A tyrosine in a loop, just beyond the end of an exposed β-strand, marked the site examined on the target, an Imm50 family immunity protein from Aeromonas. Every structure and binding outcome described here was computed, and none was measured.

Target sequence: MWFKNAIGNDKVKFMFDNELILSDMILVDFFIERQADLKLKFICRRLPAKIPKKWVVSNVRSFFLVVTFGDVFESEIIGRKYDFTCSPSIISAKDRSEIIINSGEFRLHCVSKFLTIESITACL

Starting minibinder, 65 residues: SYTEEDFDNGIIRLKLVKNEKGRLIPELDKDGEPALSLSQALELAKKLPEPIARAIIEKYKNFYQ

Computed backbone of the complex, before any changes:
């Protein structure tokens, strides 16, 4: 589970029964905040098997995932072209979290002390 | 990782590191200047998705101010 040591991972437990796969995603927003925080917003187009009842009633087909990599040690962006969709690789360990995004001729790598799941909200 | 071939092909690398004050800044060369110049950062921004481009431009503007 990529979110195992993420702050706010109870959102994944209660909403999705701890099933959330990072595939078929679009990176739609990117912020460098405070002194050393990196916030990413994704559209997730692959729904988990279990979803909130309100989402079923509203025929929700995608959702936003907002995460923050807190107290970043380093981040590297290498690129020429971004192919719009990605399947990020995230690891959350006790004092180290990491994200790698590869999409076409674009690579992003970030290493931080914390990972926070800020929000999970339906695209209406 | 970034390679000599990537450089020869015009692929640009931006690296951000946390300094001794705890602030995320562009990687500096031995002379204390960003390894990627402001002009190079602006050229990289033209090739990236808008949210990433915006964040890079703001980080560089704030560093020089």
């Amino acid at each position: 589970m990529w979110f195992k040591n993420a702050i706010g991972n109870d959102k994944v437990k209660f909403m999705f029964d701890n099933e959330l796969i990072l595939s078929d995603m679009i990176l739609v927003d990117f912020f460098i905040e405070r002194q050393a925080d990196l916030k990413l917003k994704f559209i997730c187009r692959r729904l988990p098997a279990k979803i909130p009842k309100k989402w079923v009633v509203s025929n929700v087909r995608s959702f936003f995932l907002v995460v923050t990599f807190g107290d970043v040690f380093e981040s590297e962006i290498i690129g020429r072209k971004y192919d719009f969709t990605c399947s990020p690789s995230i690891i959350s360990a006790k004092d180290r979290s990491e994200i790698i995004i590869n999409s076409g001729e674009f690579r992003l790598h970030c290493v931080s002390k914390f990972l926070t799941i800020e929000s999970i909200t339906a695209c209406l | 990782s970034y390679t000599e071939e990537d450089f020869d092909n015009g692929i640009i690398r931006l690296k951000l590191v946390k300094n001794e004050k705890g602030r995320l800044i562009p990687e500096l060369d031995k002379d204390g200047e960003p390894a990627l110049s402001l002009s190079q950062a602006l050229e990289l921004a033209k090739k990236l998705p808008e949210p990433i481009a915006r964040a890079i431009i703001e980080k560089y503007k704030n560093f020089y101010q």

In the starting model, that tyrosine, target Tyr82, lay against binder Pro49. The binder's first strand paired with the target backbone from Phe73 to Gly79, and its third helix covered target Asp29, Phe30 and Ile32. Each candidate carried one swap in the incumbent, the best binder up to that point.

The first candidate had methionine in place of Leu24, a second-strand residue that shared a backbone hydrogen bond with target Gln35 and touched Ala36 and Val72. The predicted verdict was a loss. No reliable binding arrangement emerged, perhaps because flexible methionine filled this spot less snugly than branched leucine.

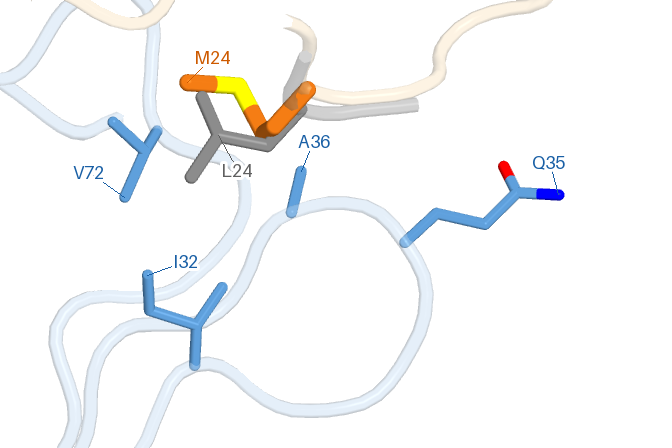
Methionine (orange) in place of binder Leu24 (gray), with target Ile32, Gln35, Ala36 and Val72 in blue. Here and below, any dashes link polar atoms that lie close in one sampled model; a bond that most other predictions lack is treated as absent in the text.

Next came glutamate in place of Ile52, which reached from the third helix to target Leu27, Phe30 and Phe106. In silico, the swap lowered affinity. The binder could not be placed with confidence, probably reflecting the cost of burying a charge among hydrophobic side chains.

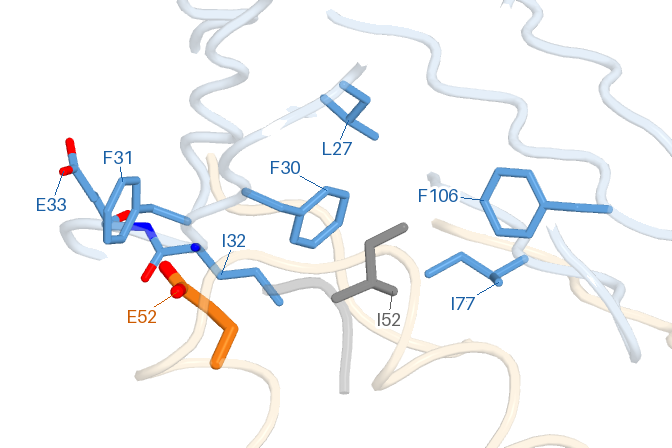
Glutamate in place of binder Ile52, overlaid on the earlier pose, with target Leu27, Phe30 and Phe106.

Serine in place of Pro51 altered a third-helix residue resting against target Asp29. Applied to this binder, it yielded looser predicted binding. The complex was poorly defined, and proline's rigid ring may have been needed to organize the start of the helix.

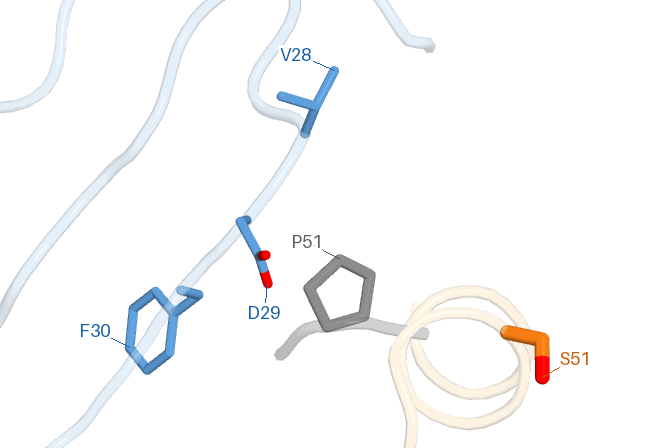
Serine in place of binder Pro51, overlaid on the earlier pose, with target Val28, Asp29 and Phe30.

Tyrosine was tried in place of Lys18, a first-strand residue with a salt bridge to target Asp71 and a backbone hydrogen bond to Phe73. The computed result was a loss. No dependable pose was found, plausibly because a neutral ring could not preserve the charge pair.

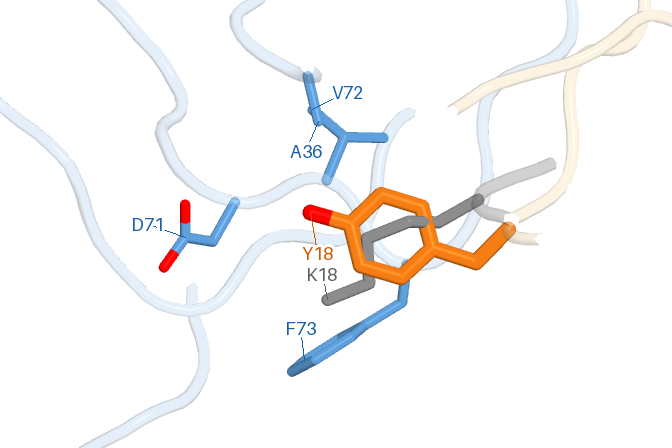
Tyrosine in place of binder Lys18, with target Asp71, Val72 and Phe73.

Asparagine in place of Gln65 shortened the binder's C-terminal side chain, which had no lasting contact with the target. In silico, affinity rose, and this candidate became the incumbent. Asn65 made no lasting contact either, although binder Leu44 and Lys47 now touched target Gly79. The contacts did not explain how the swap acted.

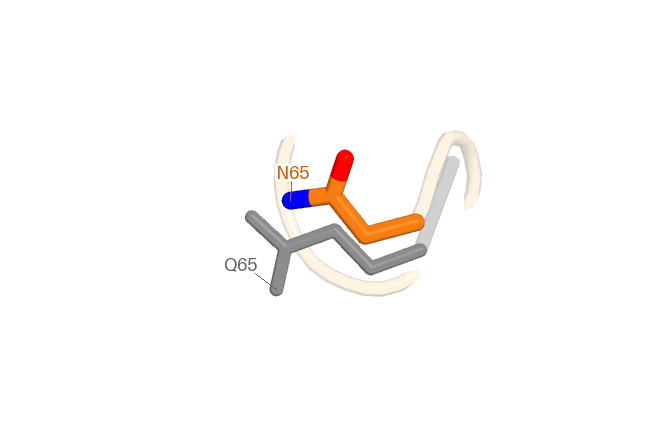
Asparagine in place of binder Gln65, with no target residue near enough to draw.

Isoleucine in place of Leu16 changed a first-strand residue whose backbone was hydrogen-bonded to that of target Ser75. The swap yielded a far looser binder in the prediction, with no trustworthy pose. Since either residue can form that bond, the likelier cause was side-chain shape, with the branch moved closer to the backbone.

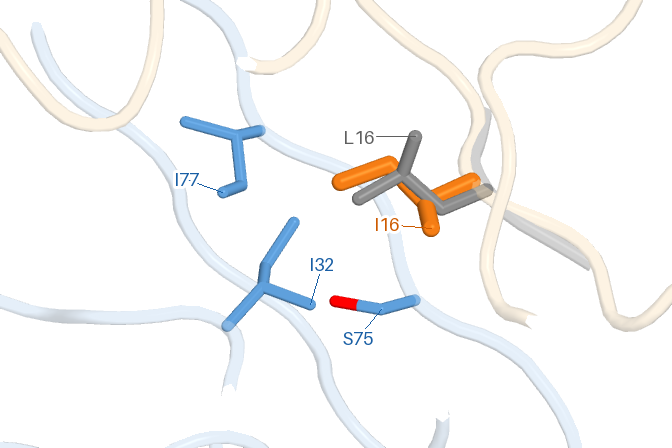
Isoleucine in place of binder Leu16, with target Ile32, Ser75 and Ile77.

Another candidate carried histidine in place of Arg54, which extended from the third helix to form a salt bridge with target Asp29 and a hydrogen bond with the Phe30 backbone. The predicted verdict was a large loss. The binder's position became uncertain, presumably because histidine, shorter and mostly uncharged, could not reproduce those interactions.

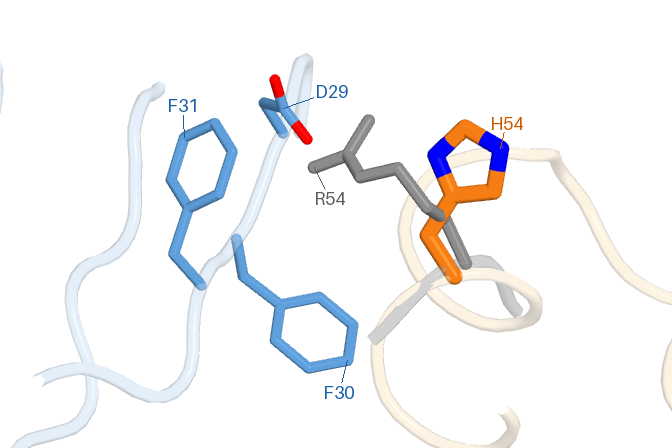
Histidine in place of binder Arg54, with target Asp29, Phe30 and Phe31.

Tyrosine was put in place of Leu48, which sat in the loop before the third helix and touched target Ile77 and Phe106. In silico, affinity fell sharply. No convincing complex formed, suggesting that the rigid aromatic ring was too bulky for this position.

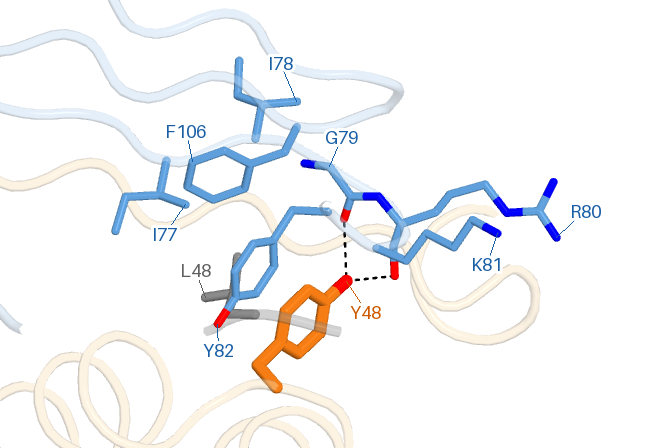
Tyrosine in place of binder Leu48, with target Ile77, Tyr82 and Phe106.

Valine in place of Ile12 trimmed a first-strand residue that paired, backbone to backbone, with target Gly79. This yielded a far tighter predicted binder, which became the incumbent. Val12 kept the hydrogen bond and nestled against target Gly79 and Arg80, while binder Lys18 settled against target Asp71 and Phe73. Binder Asn9 lost its hydrogen bond to target Arg80, and binder Leu44 and Lys47 left Gly79. The smaller side chain, still β-branched and suited to a strand, may have let the paired strands fit better.

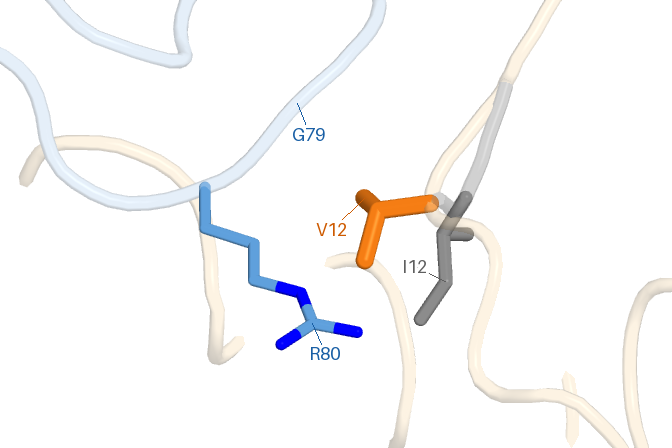
Valine in place of binder Ile12, with target Gly79 and Arg80.

Glutamine was then tried in place of Leu48, whose contact in this incumbent was target Ile77. The computed verdict was a gain, and the swap was carried forward. Gln48 hydrogen-bonded to target Tyr82, and binder Ile11, Leu14 and Pro51 gained packing against target Arg80, Ile77 and Phe30, respectively, while binder Val12 and Arg13 lost some along the target strand. A slender, flexible amide apparently suited a spot where the target's tyrosine offered a polar partner.

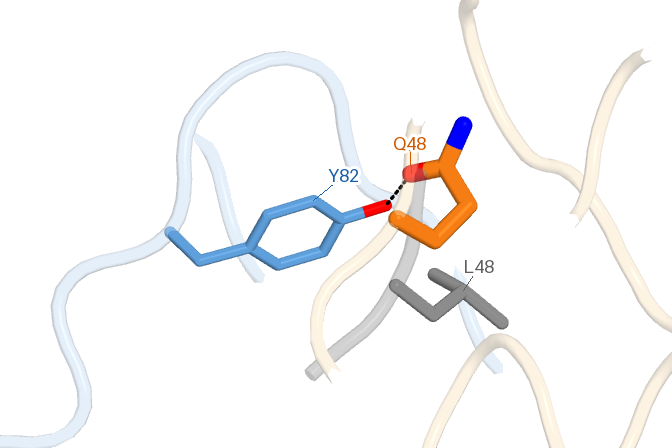
Glutamine in place of binder Leu48, with target Tyr82 and the old binder overlaid on the new pose.

Leucine in place of Ile52 reshaped a helix side chain that by then lay against target Phe30, Tyr82 and Phe84. In silico, affinity dropped steeply. Leu52 kept Phe30 but traded the other rings for target Ile77. Despite some new packing nearby, binder Gln48 lost its bond to target Tyr82, and binder Pro49 left target Phe84. Taken with the glutamate result, this suggested that the position needed isoleucine's shape as well as its hydrophobicity.

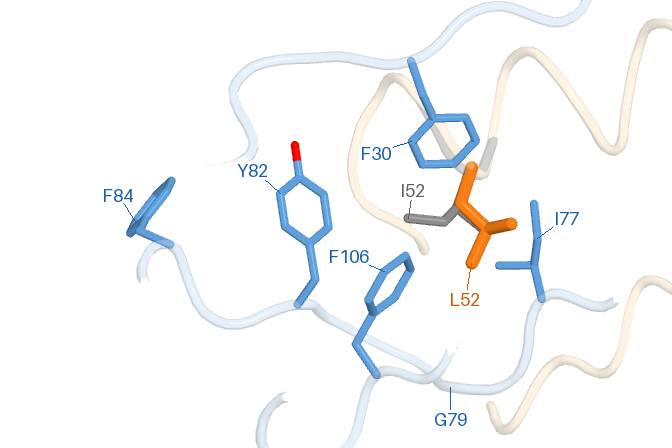
Leucine in place of binder Ile52, with target Phe30, Ile77, Tyr82 and Phe84.

Leucine in place of Gly22 added a side chain to the second strand, where glycine only grazed target Gln35 and Ala36. It yielded a much looser binder in the model, without a well-defined pose. Glycine may have allowed a backbone conformation or close approach that larger residues cannot.

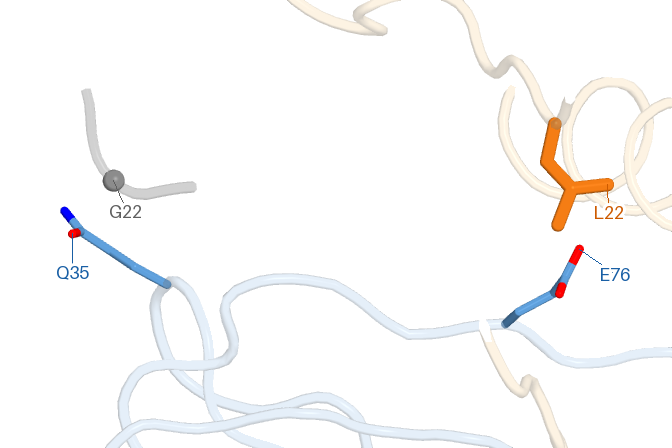
Leucine in place of binder Gly22, overlaid on the earlier pose, with target Gln35 and Glu76.

The next candidate had alanine in place of Val12, the backbone partner of target Gly79. The predicted verdict was a large loss. That pairing survived, and binder Arg13 and Pro51 gained packing, but binder Leu14, Gln48 and Ile52 lost side-chain contacts with target Ile77, Tyr82 and Phe84, respectively. Alanine, small and less inclined to form strands, probably gave this region too little support.

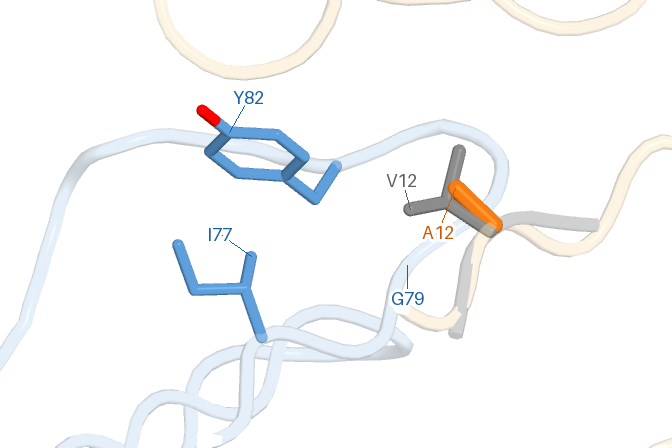
Alanine in place of binder Val12, with target Ile77, Gly79 and Tyr82.

Phenylalanine was put in place of Leu14, a first-strand residue that met target Ile77 through both a backbone hydrogen bond and packing. In silico, affinity was about the same, and the incumbent was retained. Phe14 kept only the hydrogen bond, while binder Val12 and Ile52 picked up contact with target Ile77, which may have compensated.

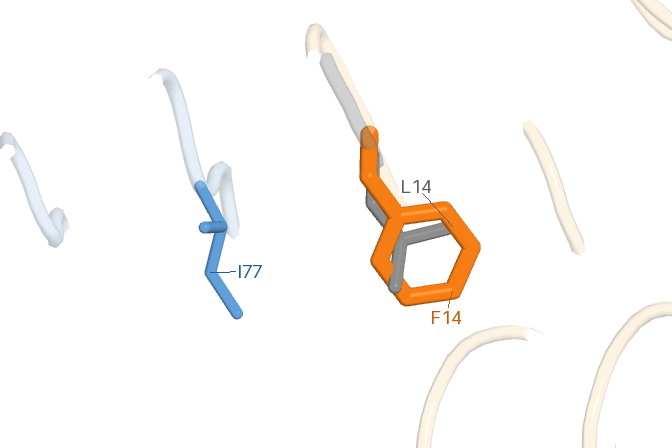
Phenylalanine in place of binder Leu14, with target Ile77.

Tyrosine in place of Val12 set an aromatic ring on the residue paired with target Gly79. Applied to the incumbent, it yielded far looser predicted binding. Tyr12 kept the pairing, lay along target Ile77 to Arg80 and hydrogen-bonded to the Lys81 backbone. However, binder Leu14, Gln48 and Pro49 lost side-chain contacts with target Ile77, Tyr82 and Phe84, respectively. The ring seemed to win its own contacts by displacing its neighbors.

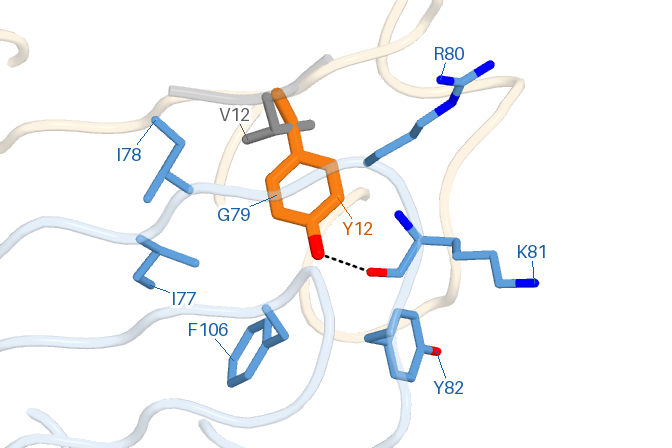
Tyrosine in place of binder Val12, with target Ile77 through Tyr82 and Phe106.

Threonine was tried in place of Gly22, which lay at the fringe of target Gln35 and Ala36. The computed result was a large loss, and the binder found no reliable placement. Polar threonine thus fared like hydrophobic leucine, pointing to a constraint of space or backbone geometry more than polarity.

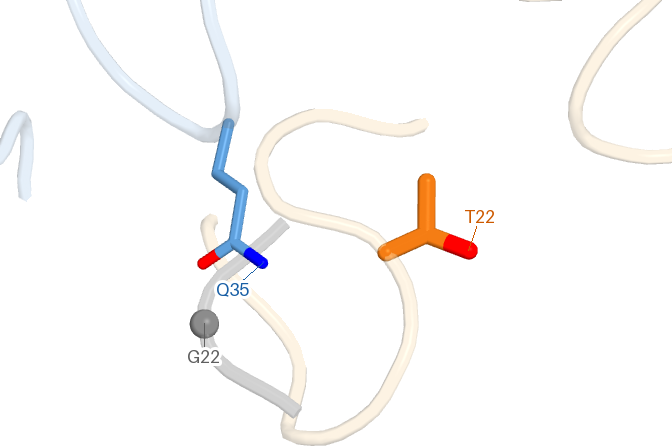
Threonine in place of binder Gly22, overlaid on the earlier pose, with target Gln35.

Glutamate in place of Arg54 reversed the charge of a helix residue that paired with target Asp29, bonded to the Phe30 backbone and leaned on Phe31. In silico, affinity was greatly reduced. No credible pose remained, and glutamate probably both forfeited arginine's interactions and repelled target Asp29.

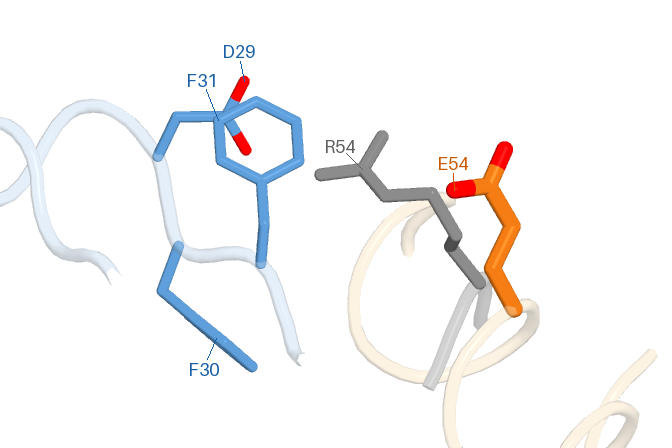
Glutamate in place of binder Arg54, with target Asp29, Phe30 and Phe31.

The best design overall combined valine in place of Ile12, glutamine in place of Leu48 and asparagine in place of Gln65. It was predicted to bind far better than the starting design, with a confidently modelled interface.

Final sequence: SYTEEDFDNGIVRLKLVKNEKGRLIPELDKDGEPALSLSQALELAKKQPEPIARAIIEKYKNFYN

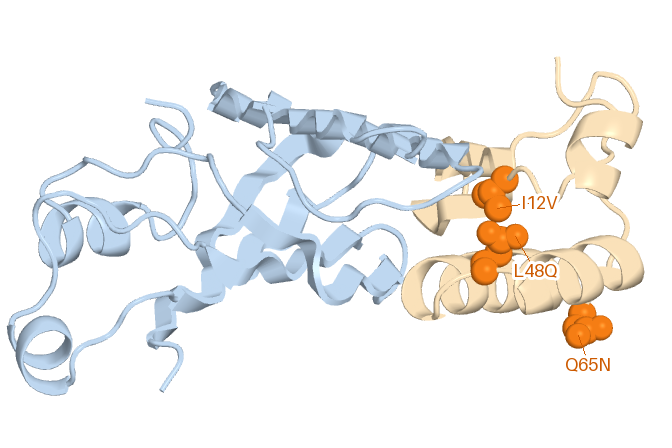
The whole final complex, with the target in pale blue, the binder in pale orange and the side chains that differ from the start as orange spheres.

Taken together, the predictions favored a binder strand that paired through Val12, Leu14 and Leu16 with the backbone of target Gly79, Ile77 and Ser75. Position 12 was best served by compact, branched valine, with isoleucine, alanine and tyrosine all much poorer. Position 14 tolerated phenylalanine, whereas position 16 preferred leucine to isoleucine. In the second strand, near target Gln35, the models favored keeping Leu24 and leaving position 22 as glycine.

The predictions also favored positive side chains opposite the target's acids, with binder Arg13, Lys18 and Arg54 facing Glu76, Asp71 and Asp29, although Arg13 was never varied. The aromatic patch of target Phe30, Tyr82 and Phe84 was best met by binder Ile52, with prolines at 49 and 51 and a hydrogen-bonding glutamine at 48. The changes to avoid, by these predictions, were removing or reversing the positive charges, introducing charge or different branching at 52, and crowding position 12 or 48 with a large ring.